# An antibody Fv against the cyanobacterial protein tsr0804

## The starting interface

The starting design is an antibody Fv modelled against UPF0367 protein tsr0804 from Cyanophyceae. Its VL domain lies along a target helix, while VH covers the adjoining loop and reaches nearby strands. Every structure here, and every gain, loss or tie in binding, is a computational estimate rather than a measurement.

Target sequence: MYTIDLILRHVPMPVSIERKESAAAMAVYQQIQQAMASGTPTFLELTCDRQVGKKLTVLTSEIVAVQMADKDAPSSTISRGGFFAQLVQQTSN

Starting Fv: VH: EVQLVQSGAEVKKPGASVKVSCKASGYTFTRNNIHWVRQAPGQGLEWMGRIIIYDGNTNYAQKFQGRVTMTRDTSISTAYMELSRLRSDDTAVYYCARDLFDYWGQGTLVTVSS VL: QSVLTQPPSVSEAPRQRVTISCSGSSSISENSLMHWYQQLPGKAPKLLIYYNNNRAAGVSDRFSGSKSGTSASLAISGLQSEDEADYYCAAYHYSLGEWVFGGGTKLTVL

Predicted complex (target, then binder):
């Protein structure tokens, strides 16, 4: 299972979605990267493999950061995650 | 139904400017981008730039930087593209398109001739 | 030169399958997403495929897209006469900060 985490401007907690397969997770990560770089689309609709039926719509200009990680890999430990949490606090003012 | 309806064909002399309009309907105008793409006769598609309708932010292709201006009027759901200092190789059909180019206007022929 | 290179034309017989290639130059990122558009004669372009392999609403499943590295393909199976059109690939070029279109491919159904 792969997680894709978004830091949104003025939102204190990261928003997360999951994909079962690495190729599907990479596809979503690339879609978010293109949206951040190009401003297209203005709104990005995301779904989640773990929470079936969940729909998340994000205003692209409010995305500050995106991270993809393998949830089951040893190198994806949350013990590094103080950085991501600190970044969220900086953007929530 | 999503529609993008453009202003009519124009004939211009070299050195003039043209302003093409694109009126949107059938969706929330302020939540989408508008791109401008042109096509010279018998040629391919050429991206000119886009405007983010939400905040008016623009991004222009380097080729058109300094000659193109993209604006919008949210009160009438209309986007505009103005191209200045026209020359004969600006003769083309000019299209507006939404977001990931999922809907296109019908095109506006601009002919630049002396 | 073009950032996205397409063959100028392709042809194939009815009911057969054709592929249209789109080759990215070295300047385009392998992370770029490829999109495909159909333009019928005298008409505005129409979205077929977005984000490499997603079909747009109302597009027949005879159309499919794929991408490997900086190279992409549009495949059309069960060719029909109404498939005769110009086909364009497009991508966002991260270094230029611009959208780019391929030069277009004219499909003829013989």
């Amino acid at each position: 299972m792969y997680t894709i985490d978004l830091i949104l401007r003025h939102v204190p907690m990261p928003v997360s979605i999951e994909r079962k397969e690495s190729a599907a997770a990479m596809a979503v990560y690339q879609q978010i990267q293109q949206a951040m770089a190009s401003g297209t689309p203005t709104f990005l609709e995301l779904t989640c493999d773990r929470q079936v039926g969940k729909k998340l719509t994000v205003l692209t200009s409010e995305i500050v950061a995106v991270q993809m990680a393998d949830k089951d890999a040893p190198s994806s430990t949350i013990s590094r995650g103080g950085f991501f949490a600190q970044l969220v606090q900086q953007t929530s003012n | 139904e999503v529609q993008l309806v453009q202003s009519g064909a124009e004939v211009k002399k070299p050195g003039a400017s043209v302003k093409v309009s694109c009126k949107a309907s059938g969706y929330t105008f302020t939540r989408n981008n508008i791109h401008w793409v042109r096509q010279a006769p018998g040629q391919g598609l050429e991206w000119m730039g886009r405007i983010i309708i939400y905040d008016g932010n623009t991004n222009y292709a380097q080729k058109f930087q300094g000659r193109v201006t993209m604006t919008r009027d949210t009160s009438i759901s209309t986007a505009y593209m103005e191209l200045s200092r026209l020359r004969s190789d600006d003769t083309a059909v000019y299209y507006c398109a939404r977001d990931l180019f999922d809907y296109w206007g019908q095109g506006t022929l601009v002919t630049v001739s002396s | 030169q073009s950032v996205l290179t397409q063959p100028p034309s392709v042809s194939e017989a009815p009911r057969q399958r054709v592929t249209i290639s789109c080759s990215g130059s070295s300047s385009i990122s392998e992370n770029s997403l490829m999109h495909w558009y159909q333009q019928l004669p005298g008409k505005a372009p129409k979205l077929l495929i977005y984000y490499n392999n997603n079909r747009a609403a109302g597009v027949s499943d005879r159309f499919s897209g794929s991408k490997s590295g900086t190279s992409a393909s549009l495949a059309i199976s069960g060719l029909q006469s109404e498939d005769e059109a110009d086909y364009y690939c497009a991508a966002y070029h991260y270094s230029l900060g611009e959208w780019v279109f391929g030069g277009g491919t004219k499909l003829t159904v013989l």

Numbering is sequential along each chain and follows no antibody scheme. Binder residues are marked VH or VL, and unmarked residues belong to the target.

On the helix, VL Asn31 hydrogen-bonds to Gln30, while VL Leu33 and VL Tyr51 rest against Gln31. VL Tyr92, VL Tyr94 and VL Trp99 gather around Gln34, Ala37 and Ser38. VH Arg50 bonds to the Ser38 backbone, VH Asn33 bonds to the loop at Gly39, Thr40 and Thr42, and VH Asp99 lies against Pro41. On the strands, VH Arg31 meets Phe43 and VH Tyr54 meets Leu59.

Each variant is compared with its parent, the best design up to that point.

## The target's loop, helix and strands

Q: What does VH N33R do in CDR-H1?

A: It is predicted to bind far more weakly, and the parent stays. VH Asn33 hydrogen-bonds to Thr40, Thr42 and the Gly39 backbone, whereas the arginine variant cannot be placed reliably on the target. A long, charged side chain probably has no room so close to the loop.

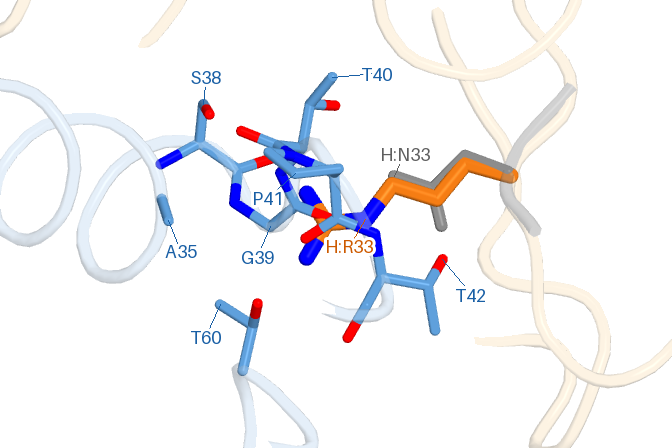
VH N33R laid onto the parent's pose near Gly39, Thr40 and Thr42, with the old side chain gray, the new one orange and target residues blue. These views use one predicted model apiece and draw its polar contacts as dashes; the description keeps to bonds found in a majority of the models.

Q: How does VL Y92W fare in CDR-L3?

A: Computed binding goes up, and this variant becomes the parent. Tryptophan keeps the tyrosine's contacts with Gln34, Ala37 and Ser38 but gives up its hydrogen bond to the Ala37 backbone. The broader ring may cover the helix well enough to outweigh that loss.

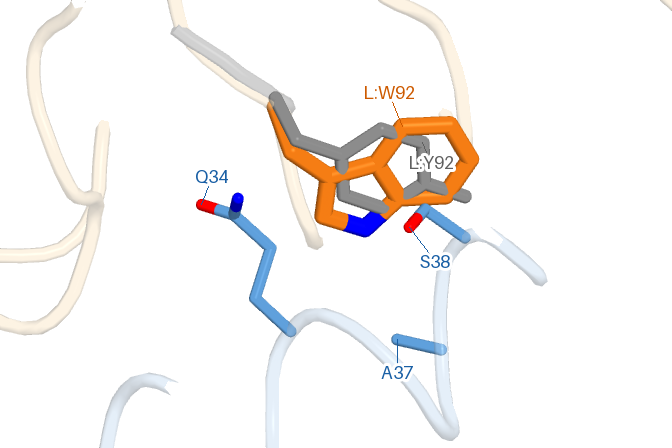
VL Y92W beside Gln34, Ala37 and Ser38.

Q: What is the effect of VH Y54R in CDR-H2?

A: Predicted binding is about the same, so tyrosine stays. Both side chains lie against Leu59. The hydrocarbon stem of arginine can plausibly stand in for the ring at this contact.

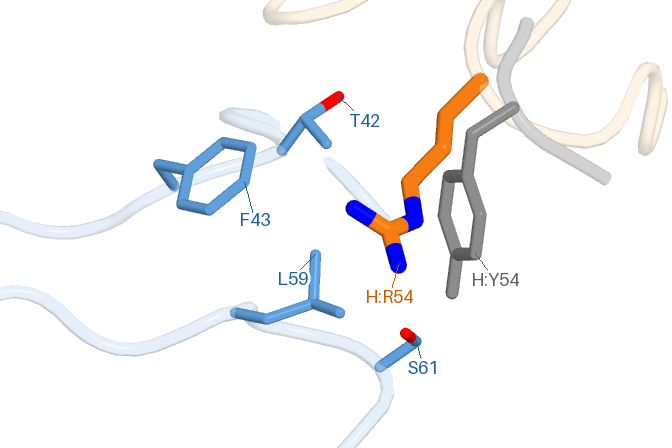
VH Y54R near Phe43 and Leu59.

Q: What happens when VH R50L is paired with VL Y51T?

A: The pair scores far below the parent and is dropped. In the parent, VH Arg50 bonds to the Ser38 backbone and VL Tyr51 covers Gln31, but the variant has no dependable pose. Leucine cannot make that bond and threonine has less reach than tyrosine, so either could be responsible.

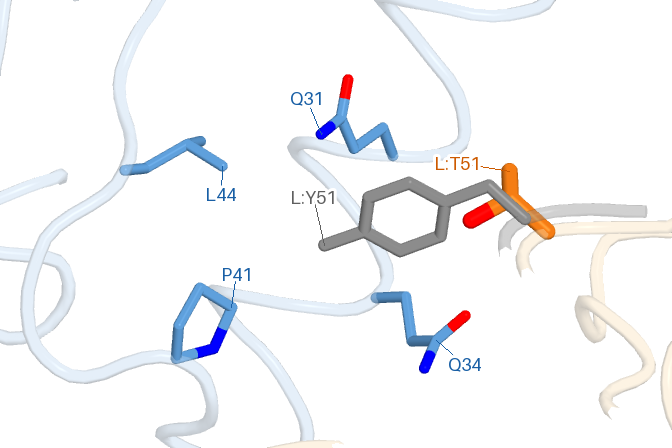
VL Y51T near Gln31 and Gln34.

## CDR-L3 and VH position 33

Q: What comes of VL Y94G?

A: It is predicted to weaken binding greatly and is not kept. In this parent, VL Tyr94 spreads over Gln33, Gln34 and Ala37 and bonds to the Gln34 backbone. Glycine makes no lasting contact with the target. It removes the whole ring surface and may also loosen CDR-L3.

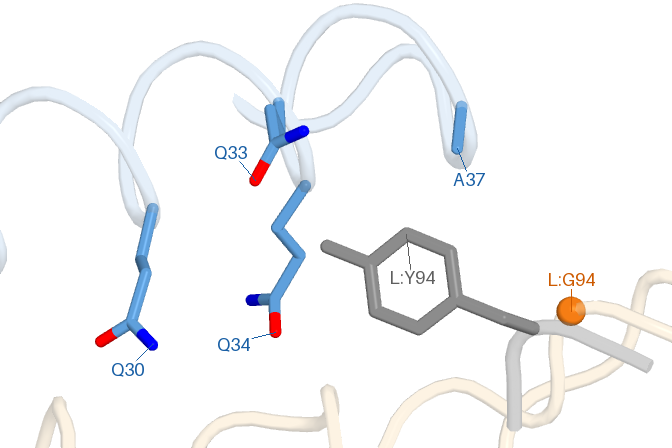
VL Y94G beside Gln33, Gln34 and Ala37.

Q: How does VH N33S compare with the parent?

A: Computed binding goes down, so asparagine stays. Serine bonds to Thr42 through its side chain and backbone, but the asparagine's bonds to Gly39 and Thr40 disappear. VH Leu100 and VL Trp99 also lose touch with Thr40. The hold on the loop shifts toward Thr42, though that alone may not explain the decline.

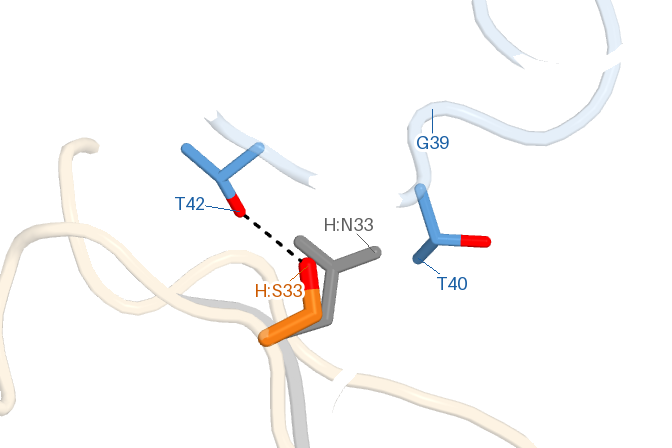
VH N33S beside Gly39, Thr40 and Thr42.

Q: What does the combination VL Y94L/W99Q do?

A: It is predicted to impair binding severely, and the parent stands. VL Tyr94 lies on the helix and VL Trp99 touches Gln34, Ser38 and Thr40. With both rings replaced, no convincing pose emerges. Lost aromatic surface is a likely cause, but the two substitutions cannot be weighed separately.

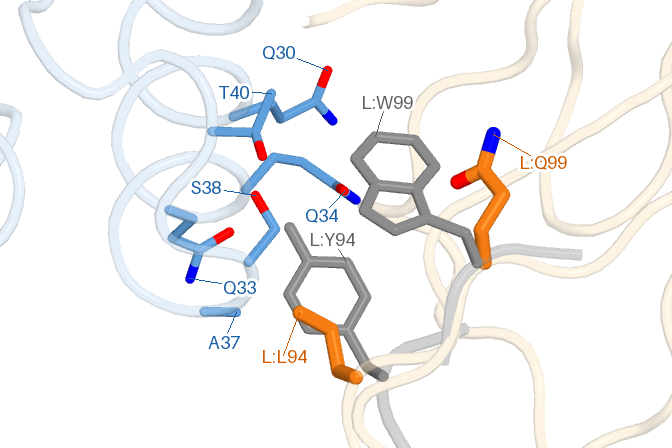
VL Y94L/W99Q near Gln33, Gln34, Ala37, Ser38 and Thr40.

Q: And VL W92F/Y94I?

A: This variant scores far below the parent and is set aside. VL Phe92 keeps Ala37 and Ser38 but loses Gln34. VL Ile94 touches only Ala37, without the tyrosine's hold on Gln33 and Gln34. The VL Asn31 backbone gains a bond to Gln34, which apparently cannot make up for the thinner cover on the helix.

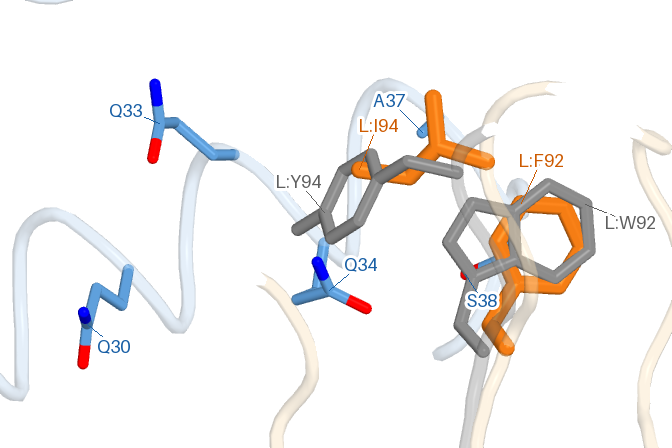
VL W92F/Y94I beside Gln33, Gln34, Ala37 and Ser38.

## CDR-H1 and the VL loops

Q: What follows from VH N33A together with VL I28M?

A: The variant is predicted to bind more tightly, and both substitutions enter the parent. VH Ala33 trades the asparagine's hydrogen bonds for one from its own backbone to Thr42. VH Ile52 now meets Gly39, while VH Leu100 and VL Trp99 leave Thr40. VL position 28 has no stable target contact before or after.

A small side chain may let the loop settle closer. Yet serine is also small, loses the same contacts and lowers computed binding, so size alone is not the explanation. An indirect contribution from VL Met28 remains possible.

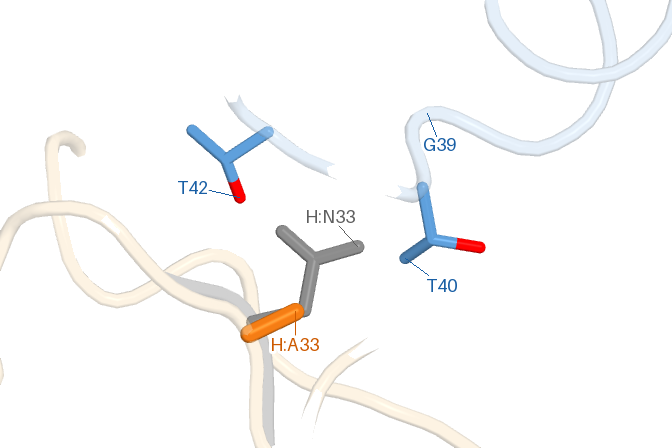
VH N33A beside Gly39, Thr40 and Thr42.

Q: What is the result of VH A33Q with VL W92Q?

A: Computed binding goes down sharply, and neither is kept. The parent bonds to Thr42 through the VH Ala33 backbone and covers the helix with VL Trp92, while the variant has no trustworthy pose. Glutamine may crowd the loop at the first site, cover too little helix at the second, or both.

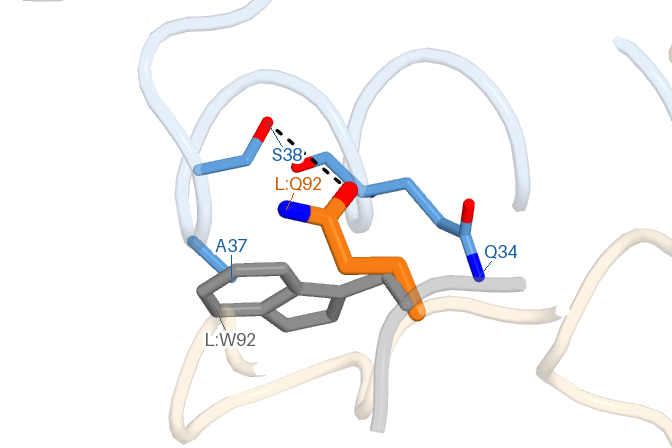
VL W92Q near Gln34, Ala37 and Ser38.

Q: How does VH N32A with VL N54Q perform?

A: The pair is predicted to strengthen binding and is carried forward. VH position 32 only grazes Thr42 with either side chain, and VL position 54 makes no persistent target contact. VL Trp99 picks up a contact with Gln34. The contacts at the substituted sites do not explain the gain, and neither substitution can be credited alone.

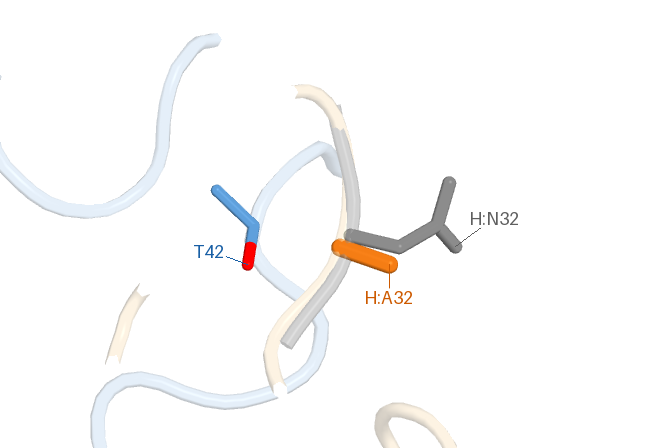
VH N32A near Thr42.

Q: What does VL Y51M do in CDR-L2?

A: It is predicted to bind more weakly, so tyrosine remains. Methionine still touches Gln31, and VH Leu100 gains Pro41, but VL Leu33 loses Gln34 and VH His35 loses Thr40. The rigid ring may help seat the Fv in a way that a flexible chain does not.

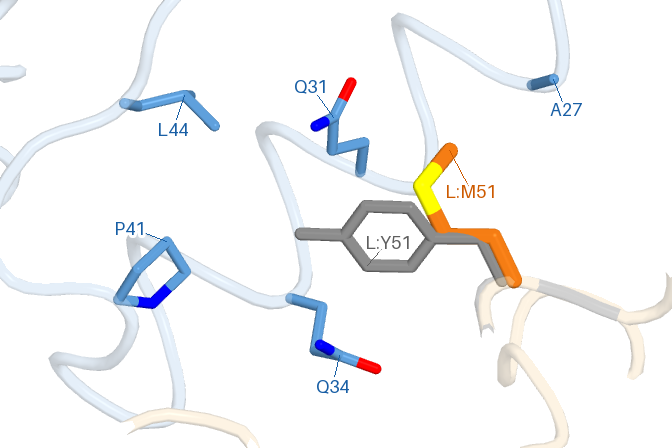
VL Y51M near Gln31, Gln34 and Pro41.

Q: Where does VL E30G/Y94F stand?

A: It scores about level with the parent, which is retained. VL position 30 just brushes Gln30 as either glutamate or glycine. VL Phe94 keeps the contacts with Gln33, Gln34 and Ala37 but lacks the bond to the Gln34 backbone. This suggests that the ring matters more than its hydroxyl, although E30G could be masking a small cost.

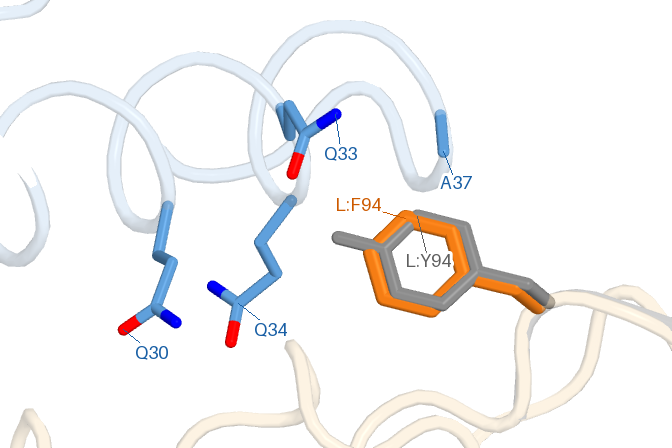
VL Y94F beside Gln33, Gln34 and Ala37.

## The VH polar contacts and VL position 94

Q: What happens with VH R50P/D99N?

A: It is predicted to weaken binding greatly, and the parent is unchanged. VH Pro50 has no steady hold on the target, so the arginine's bond to the Ser38 backbone is gone. VH Asn99 still lies against Pro41 but lacks the bonds that aspartate makes in this parent to the side chain and backbone of Thr42.

The Fv shifts, VH Ile52 leaves Gly39, and VL His35 loses a bond to Gln34. The missing polar anchors could account for this, as could distortion of the VH fold by proline.

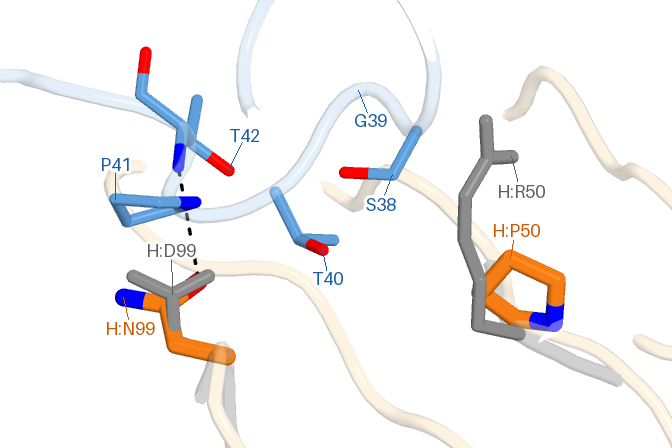
VH R50P/D99N near Ser38, Gly39, Pro41 and Thr42.

Q: How does VL Y94M fare?

A: Computed binding goes down, and the substitution is not adopted. Methionine touches Ala37 but loses the tyrosine's contacts with Gln33 and Gln34, including the backbone bond. VH His35 also leaves Thr40, and VL Trp99 leaves Gln34. A flexible hydrophobic chain seems a poor stand-in for a flat ring here.

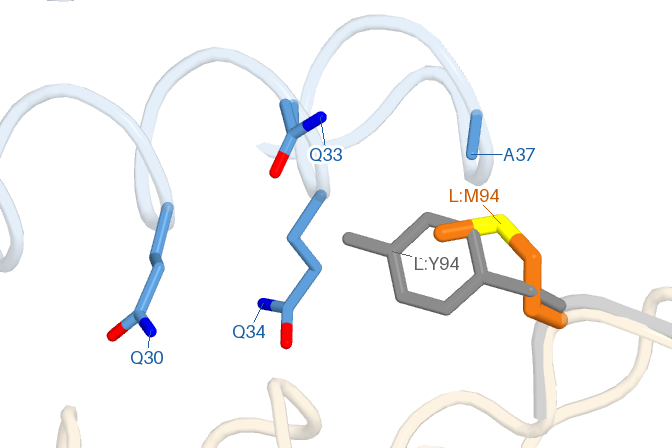
VL Y94M beside Gln33, Gln34 and Ala37.

Q: What about VL Y94T?

A: It scores below the parent, so tyrosine stays. Threonine makes no lasting target contact and is probably too short to reach the helix as tyrosine does. VH Leu100 gains Pro41, but again VH His35 loses Thr40 and VL Trp99 loses Gln34.

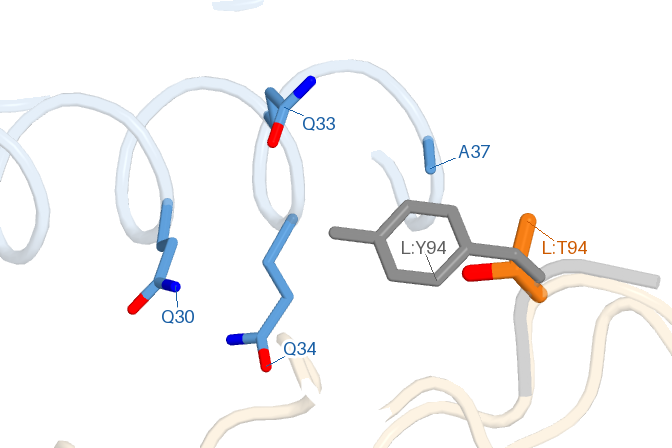
VL Y94T near Gln33, Gln34 and Ala37.

## The whole interface

The best design carries VH N32A/N33A and VL I28M/N54Q/Y92W. It is predicted to bind far more tightly than the starting Fv, and its interface is modelled with confidence.

Final Fv: VH: EVQLVQSGAEVKKPGASVKVSCKASGYTFTRAAIHWVRQAPGQGLEWMGRIIIYDGNTNYAQKFQGRVTMTRDTSISTAYMELSRLRSDDTAVYYCARDLFDYWGQGTLVTVSS VL: QSVLTQPPSVSEAPRQRVTISCSGSSSMSENSLMHWYQQLPGKAPKLLIYYNNQRAAGVSDRFSGSKSGTSASLAISGLQSEDEADYYCAAWHYSLGEWVFGGGTKLTVL

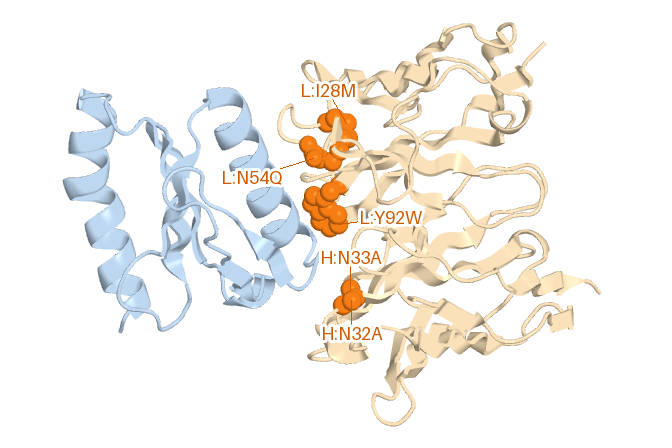
The final complex, with the target pale blue, the binder pale orange and side chains that differ from the start shown as orange spheres.

On the helix, the predictions favor broad aromatic side chains over Gln33, Gln34, Ala37 and Ser38. Tryptophan is preferred to tyrosine at VL 92, despite the lost hydrogen bond. VL 94 calls for a ring, either tyrosine or probably phenylalanine, and VL 51 does better with tyrosine than methionine beside Gln31. VL Trp99 is worth keeping, though it is never varied alone. VL Asn31, VL Leu33 and VL His35 complete this face but are untested.

At the loop, the predictions favor keeping VH Arg50 for the Ser38 backbone and VH Asp99 for Pro41 and Thr42, with the caution that both are tested only in paired substitutions. Alanine at VH 33, introduced alongside VL Met28, bonds to Thr42 through its backbone, while VH His35 and VH Ile52 meet Thr40 and Gly39. The Leu59 contact looks more forgiving, accepting tyrosine or arginine at VH 54.

The predictions argue against long side chains or serine at VH 33, non-aromatic residues at VL 94, and combinations that strip rings from the helix or polar anchors from the loop.